A binder for the ATP-dependent Clp protease adapter protein ClpS, here from an unclassified Picosynechococcus, has to deal with a chemically mixed surface. A loop rich in aspartate and asparagine runs into a helical region where methionine and valine lie beside glutamate and histidine. The problem is to cover the greasy side chains while giving their polar neighbours partners to replace the water they lose. All structures and changes in binding described here are computed predictions, and none is confirmed by measurement.

The target sequence is: MSTGVIEKRSAATVRKPAPRYRVLLHNDDFNPMEHVVQTLIQTVAGLTQPQAVSIMMEAHTNGLALVITCVQEHAEFYCETLKSHGLSSTIEPDD

The starting design, an antibody Fv, is: VH: EVQLVESGGVLVKPGGSLKLSCAASGFTFSNYYMSWVRQTPEKRLEWVATINKDGEQKYYTDDVKGRFTVSRDNARNNLFLQMSHLRSEDTGIYYCSRLNKFGVADFWGRGTTLTVSS VL: DIQMTQSPTSLSVSVGETVTITCRISENKVVFVAWYQQKEGKSPQLLVYANDKLADGVPSRFSGSGSGTQYSLKINSLQSEDFGNYYCQHTFSYPLTFGGGTKVEIK

Computed backbone of the complex, before any changes:
């Protein structure tokens, strides 16, 4: 459902939701899938094994996969943790 | 060209010790997990051991735990298997293999033959 | 541990026939299966990984399939160079267990 703000607001301050970031996993041809999957599960709370396998396979097929969308501080933590385990990861704003 | 060349397989008496070597070339050795797989005289394939890129994590089939140690020298592109307390069921052709990211051996050496017999 | 039951143990077939080899997995987990070919006097070579993906350079007459506890390797229109031994292996988790093998002989 697309919903736009169609009404011009007066001088009142509009409170914005916290910005969200996409955590991305990039394909690599060297880390075994077991390591990739275990690292994802251990890094991202609540990620199940089937979800981690799907993310790894999407990165393999398309070069890139969305891991999770979250607030910036969490996205930075996830990205750095994935990189510390030898995986290739970046973050980007969720527009 | 990717090459894996195993060596060190000989006739050894039960209870003996032996170290197998695998010389790797034609790829960046330190980027890959490596494995040892053996083939029995009955032609069955048995996974023996796997080692990660930097050698910090090692995995073994239950049958060889406590008797075999896998190791690697990334500066010299060598994979090793130190074996002790050898048994007749350890007899076979030992292959060095390179693992891709799906845990599959995408390249195999020629193998070296170990015979454990009185 | 996950055990791989491979069947049949052997096949005697003619060039041009279609061959199907099956592996059953002892546990219903998320498992990826690989298939290897070993010709007489040679080392094994990878044919299929991740259930259904062909390794580089493998002819399209080979295909892998399966999910859950049952996986298959299919050889369409078998060629004379295809005889040898075939092995399945699971590669998702340790131990990396192989099937018992299937010998494919030309009749």
């Amino acid at each position: 459902m697309s919903t736009g703000v169609i009404e011009k607001r007066s001088a009142a301050t509009v409170r914005k939701p916290a910005p969200r970031y996409r955590v991305l996993l990039h394909n690599d041809d060297f880390n075994p899938m077991e390591h990739v999957v275990q690292t994802l599960i251990q890094t991202v709370a609540g990620l199940t094994q089937p979800q981690a396998v799907s993310i790894m396979m999407e990165a393999h097929t398309n070069g890139l996969a969305l891991v999770i969308t979250c607030v910036q501080e969490h996205a930075e933590f996830y990205c750095e943790t994935l990189k510390s385990h030898g995986l290739s990861s970046t973050i980007e704003p969720d527009d | 060209e990717v090459q894996l060349v195993e060596s060190g397989g000989v006739l050894v008496k039960p209870g003996g010790s032996l170290k197998l070597s695998c010389a790797a070339s034609g790829f960046t050795f330190s980027n890959y997990y490596m494995s040892w797989v053996r083939q029995t005289p009955e032609k069955r394939l048995e996974w023996v051991a796997t080692i990660n890129k930097d050698g910090e994590q090692k995995y073994y089939t239950d049958d060889v735990k406590g008797r075999f140690t896998v190791s690697r020298d990334n500066a010299r592109n060598n994979l090793f298997l130190q074996m002790s307390h050898l048994r007749s069921e350890d007899t076979g052709i030992y292959y060095c293999s390179r693992l891709n990211k799906f845990g599959v051996a995408d390249f195999w050496g020629r193998g070296t033959t170990l015979t454990v017999s009185s | 541990d996950i055990q791989m039951t491979q069947s049949p143990t052997s096949l005697s077939v003619s060039v041009g026939e279609t061959v199907t080899i099956t592996c059953r997995i002892s546990e219903n987990k998320v498992v990826f299966v690989a298939w290897y070919q070993q010709k007489e006097g040679k080392s094994p070579q990878l044919l299929v990984y991740a259930n259904d993906k062909l390794a580089d350079g493998v002819p399209s007459r080979f295909s892998g399939s399966g999910s859950g506890t049952q996986y298959s390797l299919k050889i369409n229109s078998l060629q004379s160079e295809d005889f040898g031994n075939y092995y399945c292996q699971h590669t998702f988790s340790y131990p990396l267990t192989f099937g018992g093998g299937t010998k494919v002989e030309i009749k």

Numbering runs sequentially along each chain, not by an antibody scheme. At the outset, heavy-chain Asn31, Tyr32 and Tyr33 rest on the target's Phe30 and Pro32. Heavy-chain Lys101 hydrogen-bonds to the target's Asn27, His60 and the backbone of Asp28 and Met33. Heavy-chain Phe102 and light-chain Phe32 and Phe92 surround the target's Met33, and light-chain Tyr94 meets its Glu34. Each step edits the parent sequence, meaning the best design so far.

The first step combines heavy-chain Asn31 to Lys, heavy-chain Tyr33 to Phe and light-chain Phe32 to Leu. Provided all three are present, the binder's hold on the target is predicted to loosen. In the parent, these residues cover the target's Phe30, its Pro32, and its Met33, Val53 and Met57, respectively. The variant cannot be placed reliably on the target. It gains a charge, loses a hydroxyl and gives up a ring, and the blame cannot be divided among them. The parent stays.

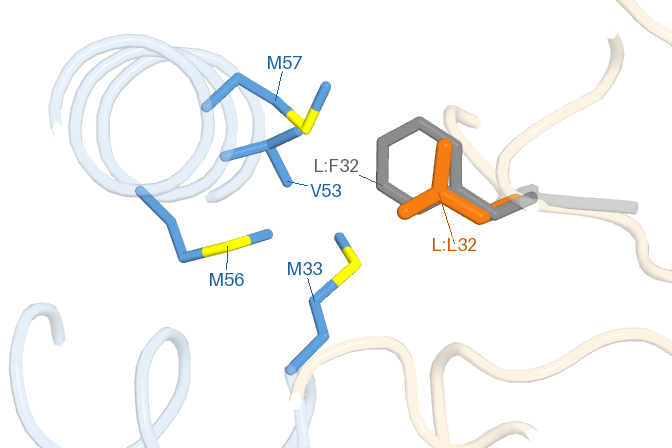
Light-chain Phe32 to Leu beside target Met33, Val53, Met56 and Met57, with the old side chain gray, the new one orange and target residues blue. Only one of the repeated predictions is pictured each time, with dashes for its possible hydrogen bonds; the discussion ignores those that don't recur across predictions.

In the computed run, light-chain Val30 to Tyr appears to be neutral for binding. The CDR-L1 valine only grazes the target's Gln49, Pro50 and Val53, whereas the tyrosine settles against Val53. This edge of the site evidently has room for a ring, but the contact brings no clear gain and the edit is not adopted.

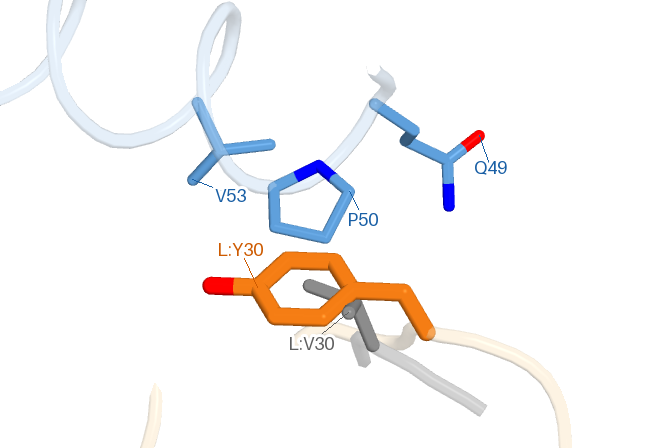
Light-chain Val30 to Tyr beside target Gln49, Pro50 and Val53.

Heavy-chain Tyr32 to Leu, Tyr33 to Ala and Phe102 to Trp, taken together, are expected to be detrimental to binding. Two flat rings leave the target's Phe30 and Pro32, while a larger one replaces the phenyl against its Met33, Met56, Met57 and His60. No dependable arrangement of the complex emerges. Lost surface or crowding could be responsible, and the parent is kept.

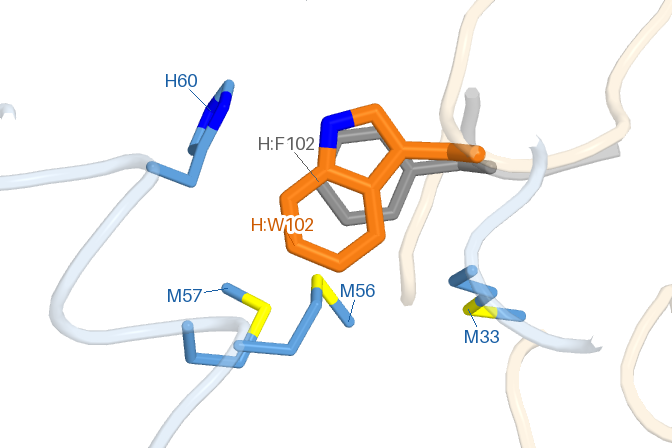
Heavy-chain Phe102 to Trp, with the variant overlaid on the parent's position, beside target Met33, Met56, Met57 and His60.

Relative to the parent sequence, heavy-chain Phe102 to Leu makes the predicted interaction weaker. This CDR-H3 ring lies among the target's three methionines and His60, and without it the binder's position becomes uncertain. Methionine sulfur and histidine both pair well with aromatic rings, so hydrophobicity alone is probably not enough here. Phe102 remains.

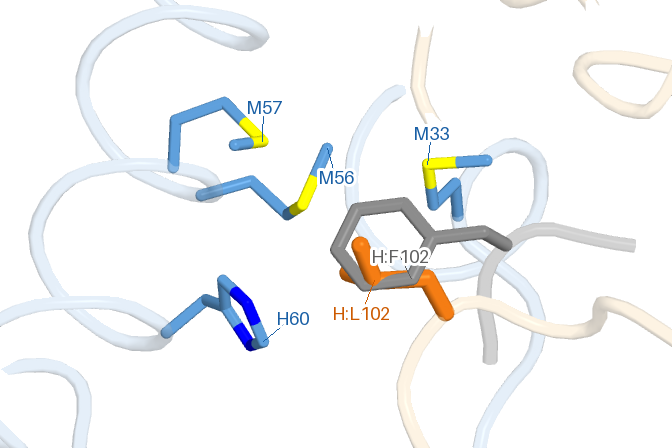
Heavy-chain Phe102 to Leu beside target Met33, Met56, Met57 and His60.

Light-chain Thr91 to Ala yields a binder modelled as about equivalent to the parent. Both residues merely brush the target's Met33 from CDR-L3, which suggests that the threonine hydroxyl contributes little. The edit is left behind.

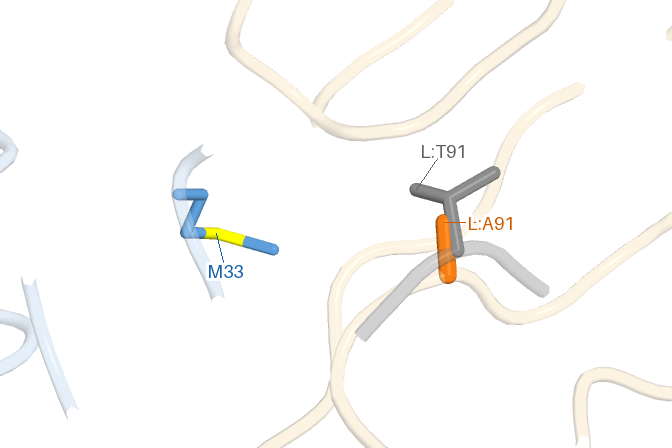
Light-chain Thr91 to Ala beside target Met33.

The light-chain Tyr94 to His variant is built from the same parent, and it is predicted to be the stronger binder. Tyrosine packs against the target's Glu34 and hydrogen-bonds to it. Histidine does both and adds a backbone hydrogen bond, while neighbouring light-chain Ser93 comes to rest on the same glutamate. The shorter side chain may let CDR-L3 approach more closely while still offering a donor to the carboxylate. This variant becomes the parent sequence.

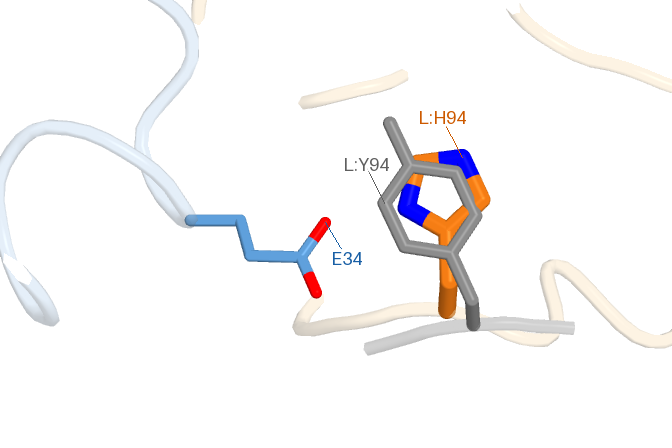
Light-chain Tyr94 to His beside target Glu34.

With light-chain Leu96 to Lys in place, the binder's grip is expected to stay about the same. Neither residue makes lasting contact with the target, so the added charge finds no partner there. The model loses light-chain His94's backbone hydrogen bond and a salt bridge between heavy-chain Lys101 and the target's Asp29, without an evident cost. Leu96 is retained.

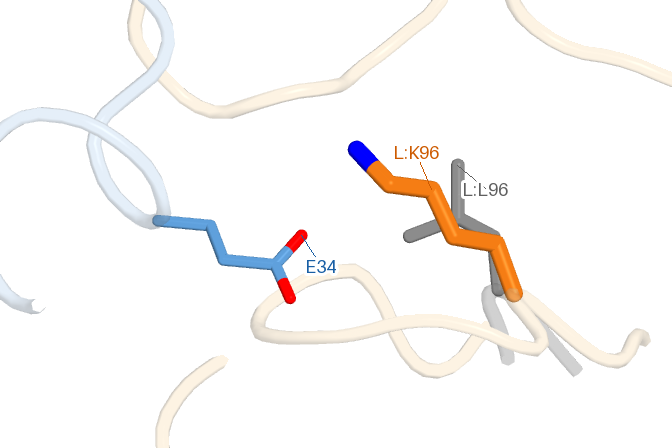
Light-chain Leu96 to Lys with target Glu34.

Heavy-chain Tyr33 to Lys appears, in the prediction, to compromise binding severely. The CDR-H1 tyrosine lies against the target's Pro32, and the lysine variant has no well-defined placement. Proline's ring hydrogens interact favorably with an aromatic face, which a flexible, charged chain probably cannot replace. The edit is discarded.

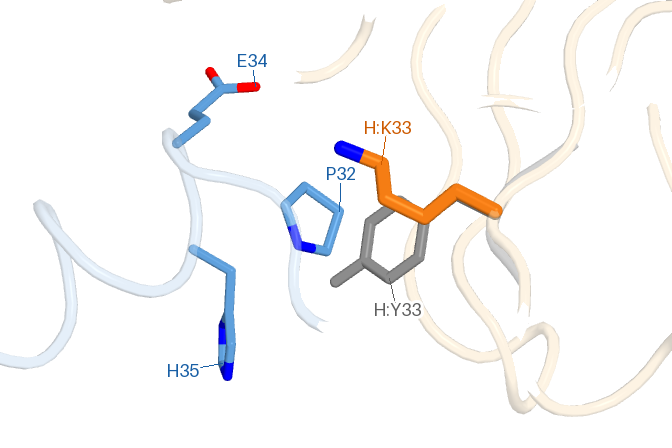
Heavy-chain Tyr33 to Lys, with the variant overlaid on the parent's position, beside target Pro32, Glu34 and His35.

Light-chain Thr91 to Tyr is likely, on the computed evidence, to be highly detrimental relative to the parent. A slight touch on the target's Met33 gives way to a complex that cannot be modelled with confidence. Since alanine is tolerated, the probable cause is too much bulk in a confined space. Thr91 stays.

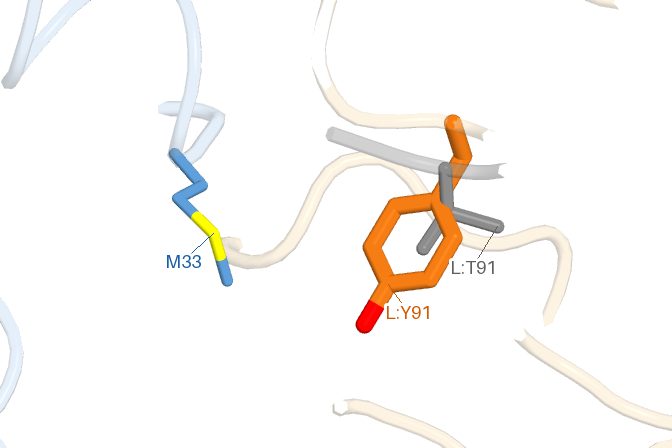
Light-chain Thr91 to Tyr beside target Met33.

Together, heavy-chain Tyr33 to Lys, light-chain Thr91 to Ser and light-chain His94 to Tyr make the predicted interaction much weaker than the parent's. The affected residues face the target's Pro32, Met33 and Glu34, and the variant's placement is unresolved. The lysine is very damaging alone and could account for the result, so little is learned about the other two edits. None is kept.

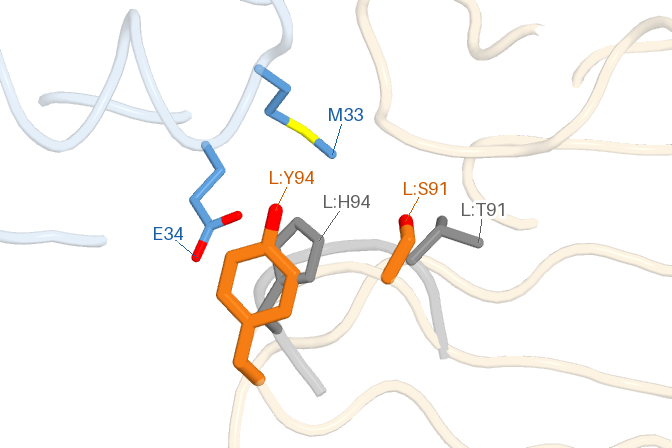
Light-chain His94 to Tyr and Thr91 to Ser, with the variant overlaid on the parent's position, beside target Met33 and Glu34.

Heavy-chain Phe102 to Leu, now applied to the parent carrying light-chain His94, yields a far looser binder in the model. Removing the ring from the target's methionines and His60 again leaves no trustworthy complex. The improved contact at Glu34 apparently cannot compensate, and the parent stands.

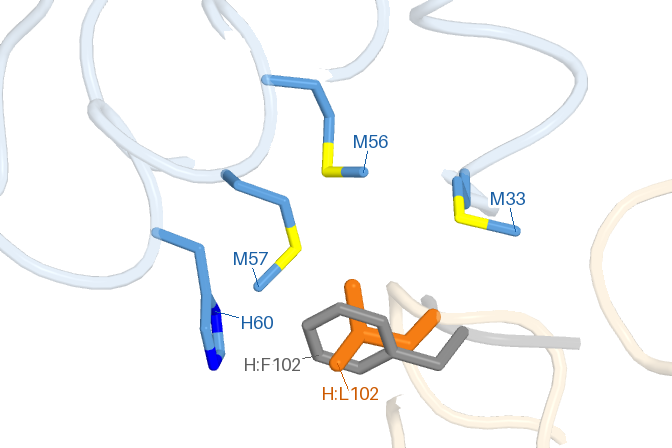
Heavy-chain Phe102 to Leu, in the light-chain His94 background, beside target Met33, Met56, Met57 and His60.

The next variant carries heavy-chain Tyr33 to Trp, heavy-chain Phe102 to Tyr and light-chain Val30 to Tyr, and it is predicted to bind more strongly than its parent. Trp33 keeps the contact with the target's Pro32, extends to its His35 and hydrogen-bonds to its Asn31. Tyr102 still packs on the target's Met33 and His60 and gains a hydrogen bond to His60, but gives up Met56 and Met57. Tyr30 lies against the target's Gln49 and Val53, where valine in this parent meets Pro50. Meanwhile, light-chain Phe32 lets go of Val53 and Met57, and light-chain Phe92 of Met33.

Rings that also carry a polar group plausibly suit this mixed surface well enough to repay the lost packing. No single edit can claim the gain, and light-chain Tyr30 alone is neutral in the starting design. All three pass into the new parent sequence.

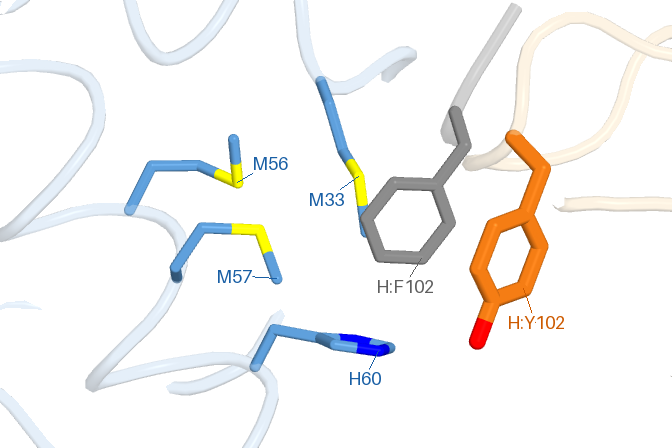
Heavy-chain Phe102 to Tyr beside target Met33, Met56, Met57 and His60.

Provided heavy-chain Gln57 to Ile is present, the binder's hold is predicted to tighten. This CDR-H2 position makes only glancing contact with the target's His35 both before and after, so the contacts do not explain the improvement. The edit is carried forward.

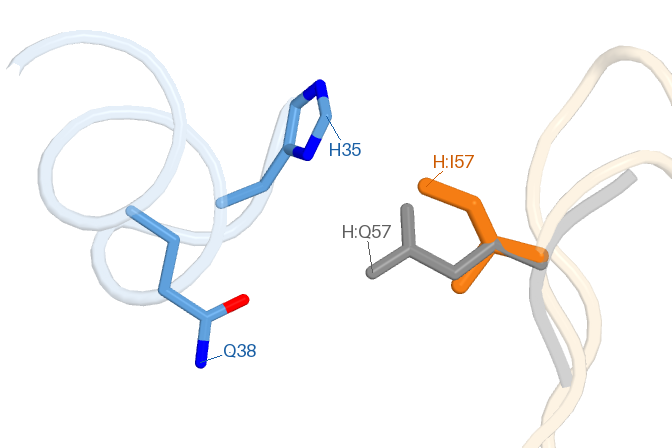
Heavy-chain Gln57 to Ile beside target His35 and Gln38.

In the computed run, light-chain His94 to Tyr appears to compromise binding heavily. Tyrosine packs against the target's Glu34 but makes none of histidine's hydrogen bonds to it, and light-chain Ser93 loses its contact there. Heavy-chain Tyr102 stops packing on the target's His60, and light-chain Tyr30 leaves its Gln49. Heavy-chain Ile57 gains contacts with the target's His35 and His85, and heavy-chain Tyr59 hydrogen-bonds to His35. The pattern suggests that the longer residue shifts the whole binder, at a cost the new contacts do not cover. His94 is kept.

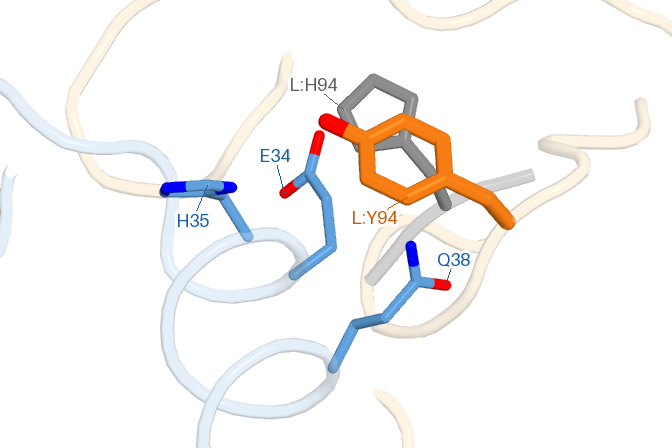
Light-chain His94 to Tyr, with the parent overlaid on the variant's position, beside target Glu34, His35 and Gln38.

Light-chain Phe92 to Leu is expected to be strongly detrimental to binding. In this parent the phenylalanine only skims the target's Glu34, and leucine skims Met33 and Glu34, so direct contacts explain little. Light-chain Tyr30 does lose its packing on the target's Gln49, hinting that the phenyl ring supports the neighbouring loop. The edit is not taken up.

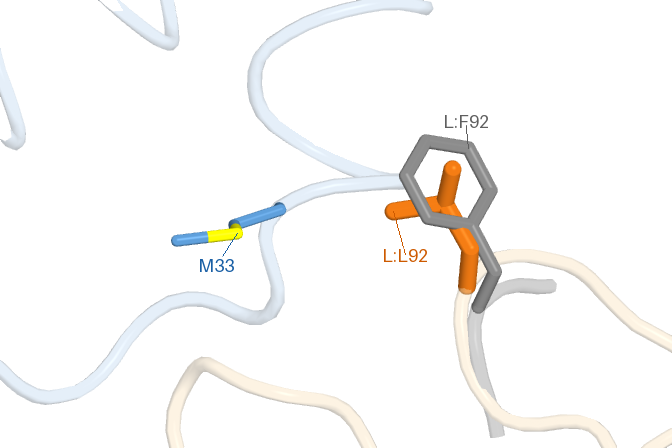
Light-chain Phe92 to Leu beside target Met33.

The best design overall carries heavy-chain Trp33, Ile57 and Tyr102 with light-chain Tyr30 and His94. It is predicted to bind far better than the starting design, although its modelled interface is only moderately certain.

Its sequence is: VH: EVQLVESGGVLVKPGGSLKLSCAASGFTFSNYWMSWVRQTPEKRLEWVATINKDGEIKYYTDDVKGRFTVSRDNARNNLFLQMSHLRSEDTGIYYCSRLNKYGVADFWGRGTTLTVSS VL: DIQMTQSPTSLSVSVGETVTITCRISENKYVFVAWYQQKEGKSPQLLVYANDKLADGVPSRFSGSGSGTQYSLKINSLQSEDFGNYYCQHTFSHPLTFGGGTKVEIK

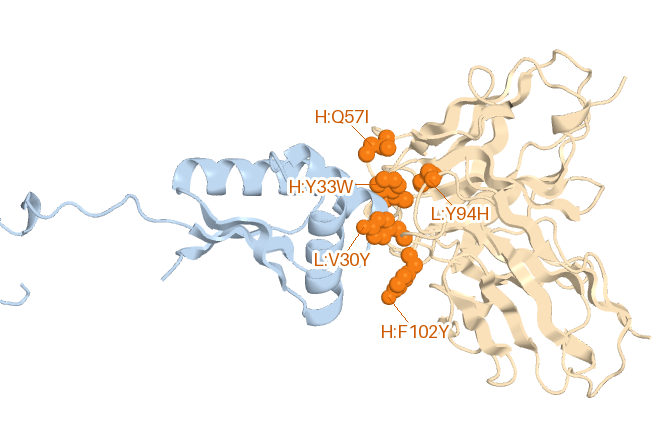
The whole final complex, with the target pale blue, the binder pale orange and side chains that differ from the start as orange spheres.

The predictions favor a binder that covers this target's hydrophobic residues with rings and meets the adjacent polar groups with hydrogen bonds. Heavy-chain position 33 suits an aromatic face over the target's Pro32, and position 102 a six-membered ring against its Met33 and His60. Tryptophan and tyrosine fill these roles in the best design, though they are tested only together with light-chain Tyr30. Light-chain position 94 favors compact histidine as a partner for the target's Glu34. Heavy-chain Lys101, never edited, supplies a cation to the target's Asn27, Asp28 and Asp29 loop, beside heavy-chain Asn31 and Tyr32 on its Phe30.

Positions with little direct contact also matter: the models prefer isoleucine at heavy-chain 57, a small residue at light-chain 91 and phenylalanine at light-chain 92. They argue against lysine at heavy-chain 33, leucine at heavy-chain 102 or light-chain 92, and tyrosine at light-chain 91 or 94.